Side-chain swaps in an antibody Fv against a CENP-V/GFA domain-containing protein

The starting design was an antibody Fv modelled against a CENP-V/GFA domain-containing protein from Alphaproteobacteria. Its CDR-H1, CDR-H3 and CDR-L2 gathered around a short acidic helix and the strands and loops nearby, while CDR-L1 lay across a largely hydrophobic patch. All structures and binding effects here were computed, not measured.

Target sequence, possibly one domain of the protein: MPKFSGSCLCGKIKLRGNGNINVSPNCHCADCRRATGAVYATMLFITEDQVEIEGTPSTFHHKSDRGSDMEKCFCSNCGSQVFGRNSSRPGILSLRAGIIDQTELINPTVNVFLSSKVTSTPINNQLPAYDKMPN

Starting design: VH: EVQLVESGGGLVQPGGSLRLSCATSGYLPSILRFHWVRQAPGKGLEWVASIRVEDGETNYNQRFKGRFTISLDKSKRTAYLQMNSLRAEDTAVYYCASTGRLNKYYWGQGTLVTVSS VL: DIQMTQSPSSLSASVGDRVTITCRASQSASFFFINFLHWYQQKPGKAPKVLISYVDNLQSGVPSRFSGSGSGTDFTLTISSLQPEDFATYYCQHRNVAPQTFGQGTKVEIK

Here is the predicted structure of the unmutated complex.
Amino acid sequence: MPKFSGSCLCGKIKLRGNGNINVSPNCHCADCRRATGAVYATMLFITEDQVEIEGTPSTFHHKSDRGSDMEKCFCSNCGSQVFGRNSSRPGILSLRAGIIDQTELINPTVNVFLSSKVTSTPINNQLPAYDKMPN
Amino acid sequence: EVQLVESGGGLVQPGGSLRLSCATSGYLPSILRFHWVRQAPGKGLEWVASIRVEDGETNYNQRFKGRFTISLDKSKRTAYLQMNSLRAEDTAVYYCASTGRLNKYYWGQGTLVTVSS
Amino acid sequence: DIQMTQSPSSLSASVGDRVTITCRASQSASFFFINFLHWYQQKPGKAPKVLISYVDNLQSGVPSRFSGSGSGTDFTLTISSLQPEDFATYYCQHRNVAPQTFGQGTKVEIK
């Protein structure tokens, strides 16, 4: 199974990973846009037992539209968002794809929250597409 | 490398109690969860319970409702299974297992519990 | 509760044979596209070991003749060319929600 690594911009938070990455959403929701400062977020859905985090991320807690407890984890020194958690997806981390060193492992598999997509954002129409999160 | 060693098994009469221990060597922060899994003689594997190392969150197989309790003492690096109101069908080898980071999984060699008069 | 049903319960095979073991979940073992299905090998008198996690993640030290596939409710473990050390009992397990049930096991015997 593939090994991968990543870090925040300043290097104070590092990760190592071990396992196949089979799920990579492009999330177009407003929370992801505001949290990242990008017009959408590419994530890798990884189970927490596939990764090891070195350093101590800061956490912003908030509620999703569906009422789930959300955590956005970032480096307090440099601001990089590194991963998130969702109480409706226990044990799954949403790694921010941009922190991963092995960029060949970043292959989006689905577009979610297209109802909130920025009009000018192009998308790969060959991917499965959802107006919100699939059940 | 993590190693798990179970102890506390033995012969007990029906209605009795027993506490199993799972002593852990190695780096504890690399472990996410401890599990107890049992196997009756000649039978398959049966998941009993788990405990998350970070916050002590527990999950149980409801089949053992109220009779079995999992716990963790981080300072002793030991997980426990408290078994009460034991029955003959609880006779099994009890394994301690752990879910580690980076897709690593560890199993002890098991401890035999025999429930018989 | 999600029940796991393995097929067959036992089989006899020769060294070099291709062996296929199936595992069916009574409800989806998938959650947000991730399939929480593990495969274990157990030899007599020994603790089980994880062969494959999350359907297709081959554990370190496990030979490449072992592979896993499937999604949702239907999963397969394949041994492409059976070796003498592969005669054992194999279990699937879902790890999505409690209880994290195992299949009943498939015993692979030498013929």

Binder residues carry H: or L: for the heavy or light chain, and target residues have no prefix. Numbering is sequential along each chain and follows no antibody scheme. Each step applied its swaps to the best design so far, called the incumbent.

Step 1 was H:G100A in CDR-H3, where the glycine only grazed D49 on the acidic helix. The variant was predicted to be a far worse binder than the starting design and was dropped. It could not be placed on the target with confidence. The loop may need a backbone shape or a tight fit that only glycine allows.

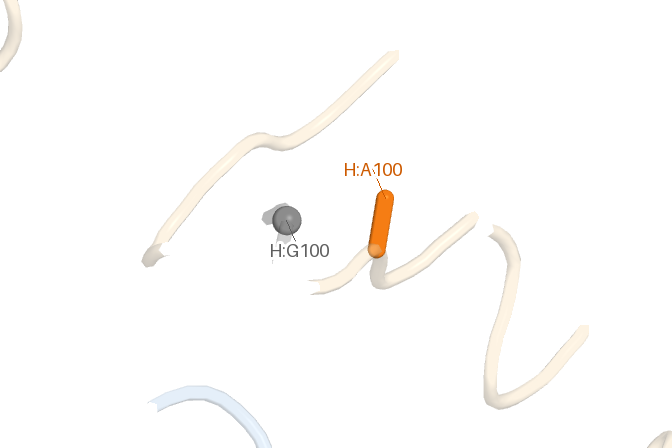
H:G100A, with the old side chain gray and the new one orange; target residues, blue in close-ups, are too distant to be drawn here. Dashes in these pictures mark polar contacts in a single prediction; the text follows the consensus of the predictions, so the two can differ.

Step 2 combined L:F32I in CDR-L1 with L:Y54Q in CDR-L2. The phenylalanine had rested against F45, R89 and M133, and the tyrosine had both packed against and hydrogen-bonded to T47 and D49. With these swaps made, predicted recognition of the target deteriorated, and neither was kept. The isoleucine reached only P134, while the glutamine retained the hydrogen bonds but leaned on Q50. The Fv shifted, gaining salt bridges to E48 and R85 but losing the hold of H:L102 on R16, G17 and N18. Either swap could have been responsible.

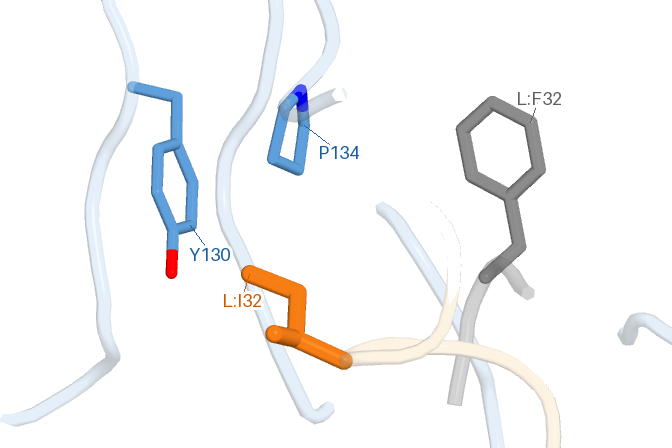
L:F32I near Y130 and P134, with the old binder laid onto the new pose.

Step 3 was H:R101K in CDR-H3, where the arginine lay against the strand residue E52. With lysine adopted, the target was predicted to be held more tightly, and this variant became the incumbent. The lysine kept the positive charge and the same partner, so the contacts did not explain the gain.

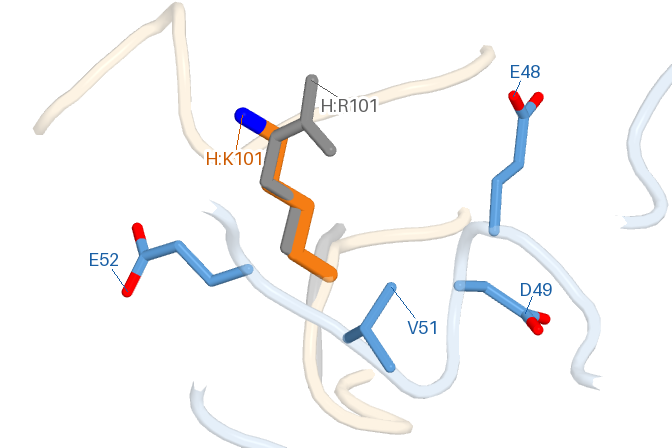
H:R101K beside E48, D49, V51 and E52.

Step 4 paired L:F31L with L:F32A in CDR-L1. The first ring had touched R89 and I92, and the second F45, R89 and M133. The pair helped predicted binding, and both swaps were carried forward. The leucine kept its partners, and the alanine gave up only M133. Nearby, L:I34 picked up V23 and L:F33 left F45. A run of three phenylalanines may have been bulkier than this patch needed, though neither swap was tested alone.

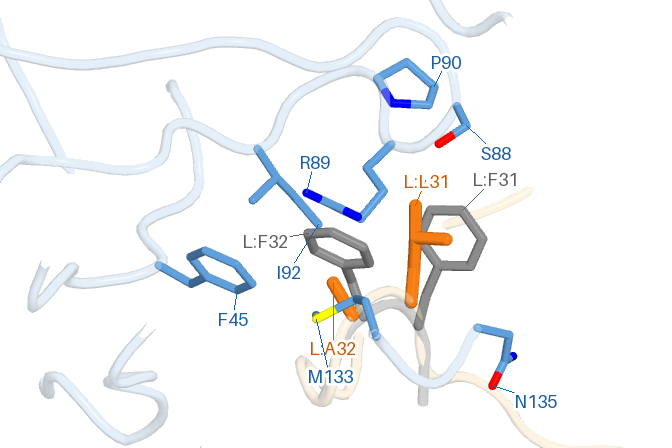
L:F31L and L:F32A among F45, R89, I92 and M133.

Step 5 was L:F33W, at a CDR-L1 ring that sat among V23, V110, Y130, M133 and P134. Against the target, the tryptophan form performed better than the incumbent in the model and replaced it. The new ring touched the same residues except Y130, while L:I34 lost V23 and H:N103 lost Q50. With no new partners gained, one plausible reading is that the broader indole covered this hydrophobic surface more fully.

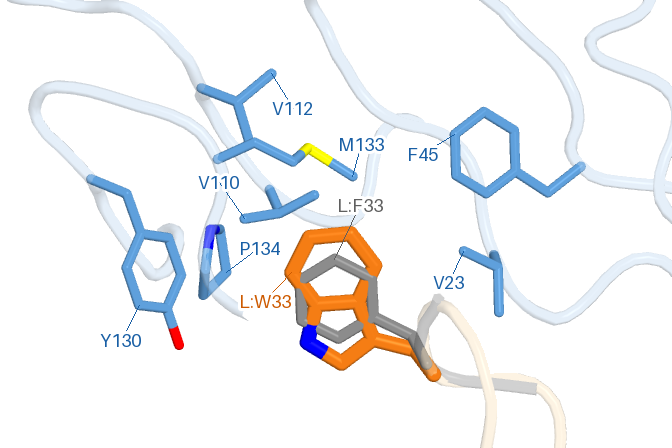
L:F33W among V23, F45, V110, Y130, M133 and P134.

Step 6 joined H:L28F in CDR-H1 to L:F36L in CDR-L1. H:L28 had no lasting contact with the target, whereas L:F36 rested on T47 and I92. The variant was predicted to be a far worse binder than the incumbent and was discarded. H:F28 also stayed off the target, and L:L36 merely brushed T47. H:R33 gained a salt bridge to E48, but the hydrogen bonds from H:L102 to N18 and from L:D56 to N22 disappeared, suggesting a disturbance that spread beyond the swapped sites.

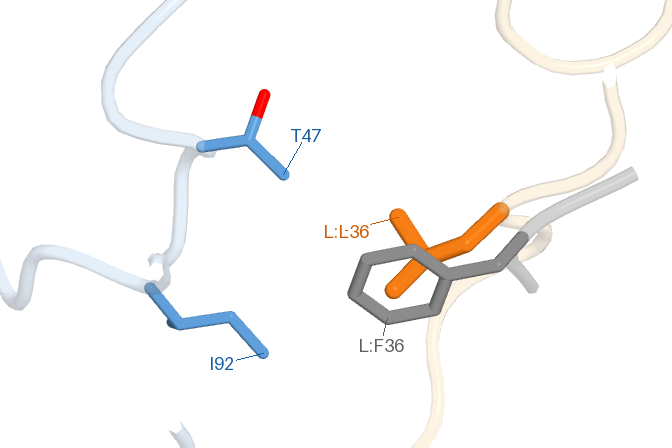
L:F36L beside T47 and I92.

Step 7 tried H:G100A on the current incumbent, whose glycine still only grazed D49. With the swap made, predicted recognition deteriorated sharply, and glycine stayed. The alanine also grazed D49, but the Fv moved: H:K101 left E52 and H:L102 left R16 and G17. New salt bridges from H:R33 to E48 and from H:R52 to E71 did not compensate. The added methyl probably altered how CDR-H3 presented the neighbouring residues.

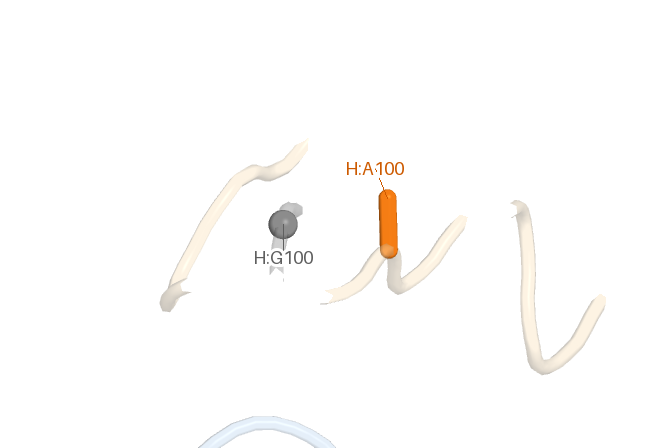
H:G100A, with no target residue near enough to be drawn.

Step 8 was H:T99R in CDR-H3, where the threonine sat against D49. With arginine adopted, the target was expected to be held more weakly, so the incumbent stood. Despite its complementary charge, the arginine lay against D49 without forming a salt bridge. Its long side chain may have been hard to accommodate where H:L32, H:Y105 and L:Y54 already surrounded that aspartate.

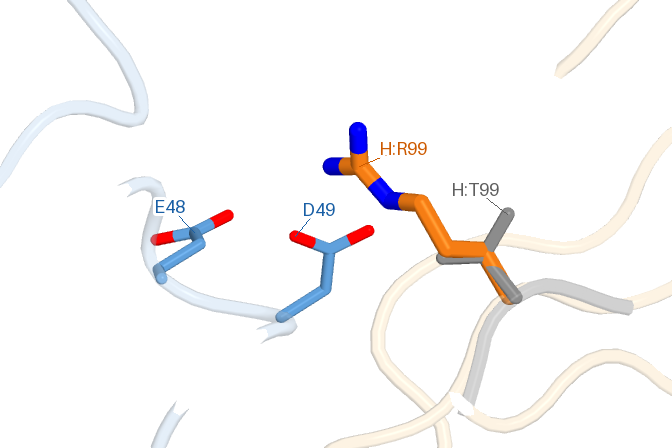
H:T99R beside E48 and D49.

Step 9 took L:F36L alone, replacing the ring that rested on T47 and I92. The swap made little difference to predicted binding and was not kept. The leucine again just brushed T47, and L:N57 lost its packing against N20, while H:N103 regained Q50 and L:I34 regained V23. The ring thus seemed dispensable, which pointed to H:L28F, alone or in combination, as the source of the large loss in step 6.

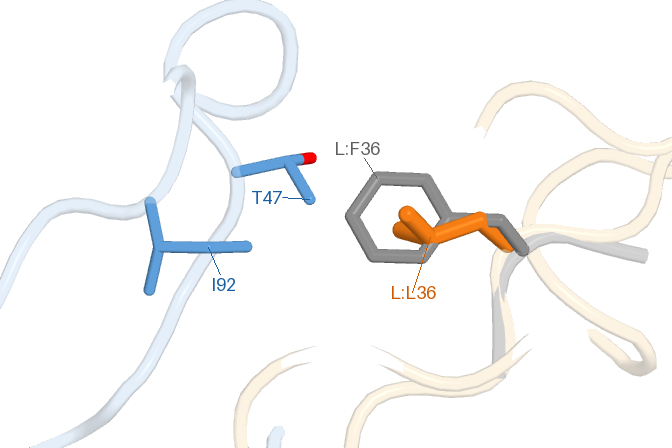
L:F36L with T47 and I92.

Step 10 was H:F34L, at a CDR-H1 residue with no stable contact to the target. The leucine form performed on a par with the incumbent in the model, and phenylalanine was retained. The leucine did not engage the target either, so this position probably contributed little directly.

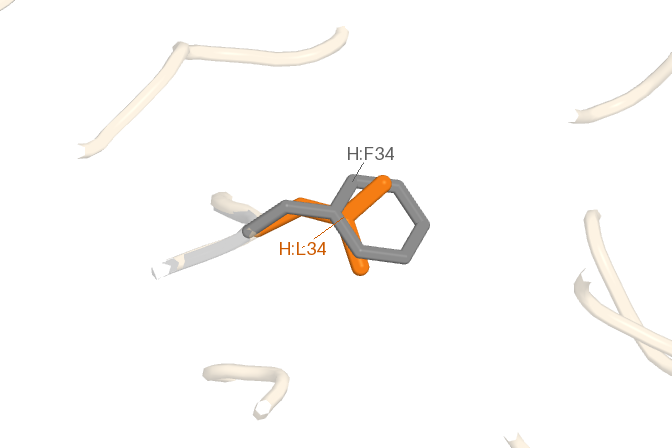
H:F34L, with no target residue close enough to appear.

Step 11 combined H:N103E in CDR-H3 with L:Q59I in CDR-L2. The asparagine had touched M1 and hydrogen-bonded to the backbone of N18, with its own backbone bonded to that of D49. The glutamine had only skimmed M1. The variant was predicted to be about as good a binder as the incumbent and was set aside. The glutamate kept the backbone bond to D49, lay against N18 and Q50, and hydrogen-bonded to Q50, while the isoleucine made no lasting contact. The gains at Q50 may have balanced losses at M1 and N18.

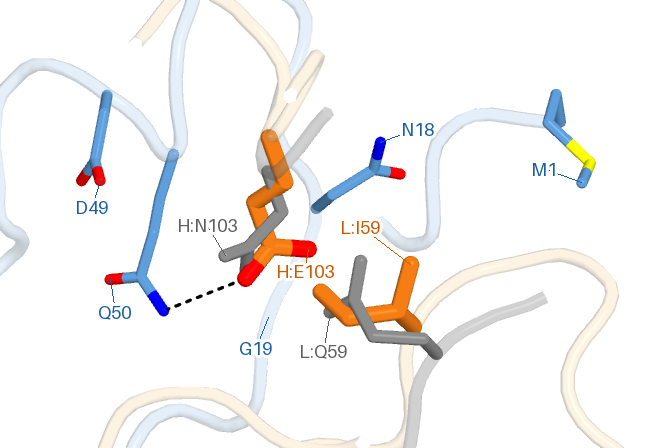
H:N103E and L:Q59I with M1, N18, G19, D49 and Q50.

Step 12 paired H:Y105F in CDR-H3 with L:L31T in CDR-L1. The tyrosine had hydrogen-bonded to D49, and the leucine had touched R89 and I92. With both swaps made, predicted recognition continued essentially unaltered, and the incumbent remained. Lacking the hydroxyl, H:F105 only grazed D49, while L:T31 kept the leucine's partners. H:L32 also left E48, and H:N103 lost its bond to N18. These interactions appeared expendable, unless the threonine offset their loss.

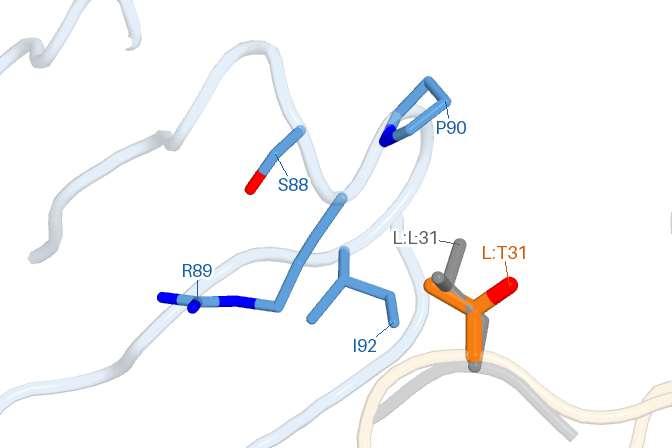
L:L31T beside S88, R89, P90 and I92.

Step 13 made H:T99R together with H:Y105N. Both old residues had met D49, the threonine through packing and the tyrosine through a hydrogen bond. With the pair adopted, the target was predicted to be held about equally tightly, and neither swap was carried forward. The arginine now formed a salt bridge with D49, the asparagine fell out of contact, and L:Y54 lost its bond to T47. Removing the tyrosine ring may have made room for arginine, trading one interaction with D49 for another.

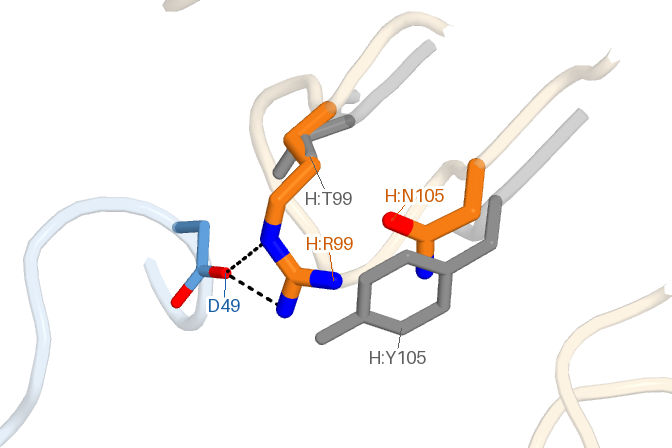
H:T99R and H:Y105N around D49.

Step 14 put H:T99R with L:A32Q. The threonine had rested against D49, and the alanine against F45 and R89. This pair hurt predicted binding and was dropped. Yet the arginine formed salt bridges with E48 and D49, and the glutamine added M133 and a hydrogen bond to the backbone of P134. The contacts alone did not explain the loss. Crowding beside the retained H:Y105 would fit steps 8 and 13, and a polar amide in the hydrophobic patch may also have carried a cost.

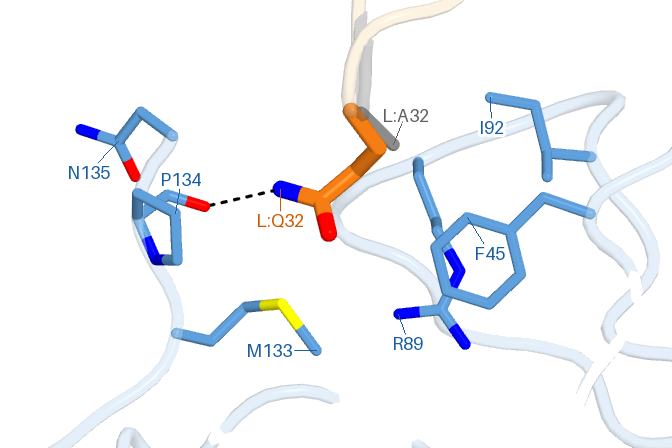
L:A32Q among F45, R89, M133 and P134.

Step 15 was H:L32I in CDR-H1, where the leucine lay against E48 and D49. Against the target, the isoleucine form was computed to perform on a par with the incumbent, and leucine stayed. The contacts were unchanged, suggesting that this face of the helix accepted either branching pattern.

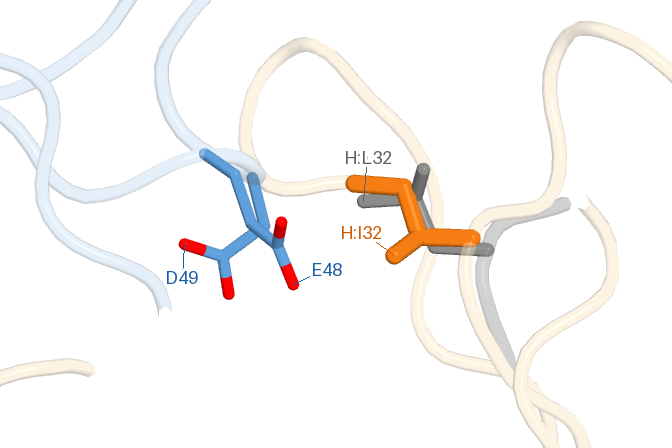
H:L32I beside E48 and D49.

Step 16 was L:D56S in CDR-L2. The aspartate had hydrogen-bonded to the loop residues N20 and N22, and its backbone had also bonded to N20. The variant was predicted to be a worse binder than the incumbent and was rejected. Serine kept a bond to N20 but lost the backbone bond and the link to N22, and H:L102 no longer packed against N18. The longer carboxylate probably spanned the asparagines in a way that a hydroxyl could not.

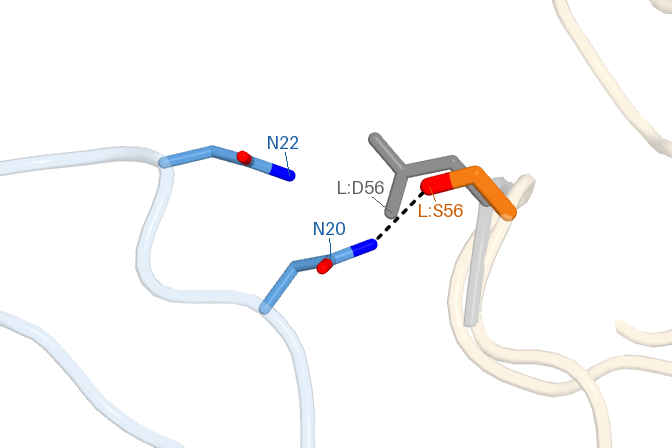
L:D56S beside N20 and N22.

Step 17 combined H:R33Y in CDR-H1 with L:A29V in CDR-L1. Neither old residue had a lasting contact with the target. With these swaps made, predicted recognition improved, and the variant became the incumbent. The tyrosine hydrogen-bonded to E48, while the valine stayed off the target. L:D56 gained packing against N20, though T47 lost its contact with L:F36 and its hydrogen bond with L:Y54. The bond to E48 was a possible reason, but the valine could have steadied CDR-L1, and the swaps were never separated.

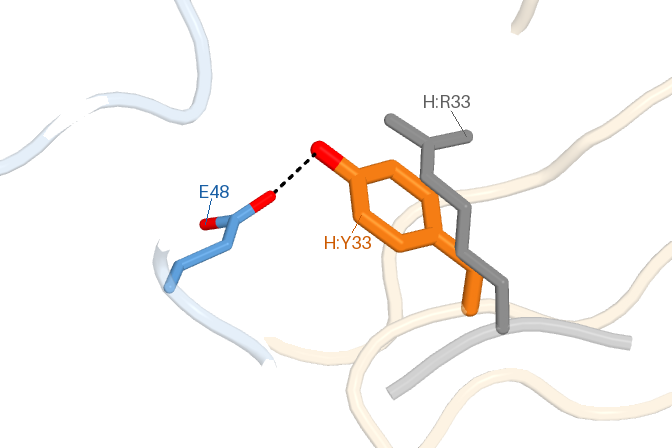
H:R33Y beside E48.

The design from step 17 was the best overall and was predicted to bind far better than the start. It carried H:R33Y, H:R101K, L:A29V, L:F31L, L:F32A and L:F33W.

Final design: VH: EVQLVESGGGLVQPGGSLRLSCATSGYLPSILYFHWVRQAPGKGLEWVASIRVEDGETNYNQRFKGRFTISLDKSKRTAYLQMNSLRAEDTAVYYCASTGKLNKYYWGQGTLVTVSS VL: DIQMTQSPSSLSASVGDRVTITCRASQSVSLAWINFLHWYQQKPGKAPKVLISYVDNLQSGVPSRFSGSGSGTDFTLTISSLQPEDFATYYCQHRNVAPQTFGQGTKVEIK

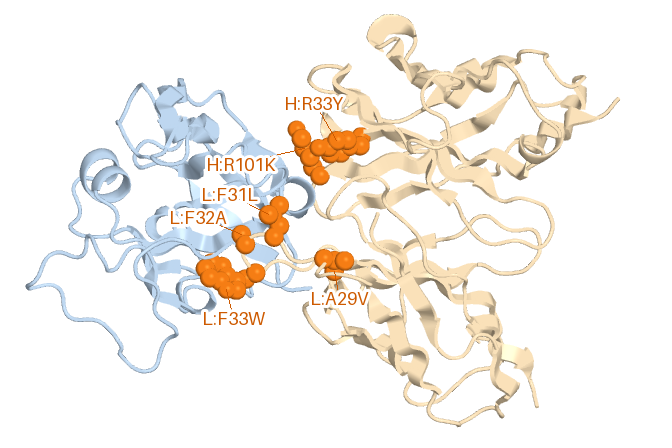
The whole final complex, with the target pale blue, the binder pale orange and the side chains that differ from the start as orange spheres.

At the acidic helix, the predictions favored close fit and hydrogen bonding over added positive charge. D49 was held by H:L32, H:T99, H:Y105, L:Y54 and the backbones of H:L102 and H:N103, with H:Y33 reaching E48. They preferred lysine to arginine at H:101 beside E52, and accepted leucine or isoleucine at H:32. Next to the helix, H:L102 supplied aliphatic packing against the strands, while L:D56 and L:N57 gave polar partners to the N20 loop, with aspartate preferred to serine at L:56.

On the hydrophobic patch, the predictions favored a large aromatic at L:33, with the smaller nonpolar pair L:L31 and L:A32 beside it and L:I34 covering F45, T47 and I92. They argued most strongly against alanine in place of H:G100 and against H:L28F combined with L:F36L. They also disfavored L:F32I combined with L:Y54Q, and arginine at H:99 while H:Y105 remained, even when that arginine formed new salt bridges.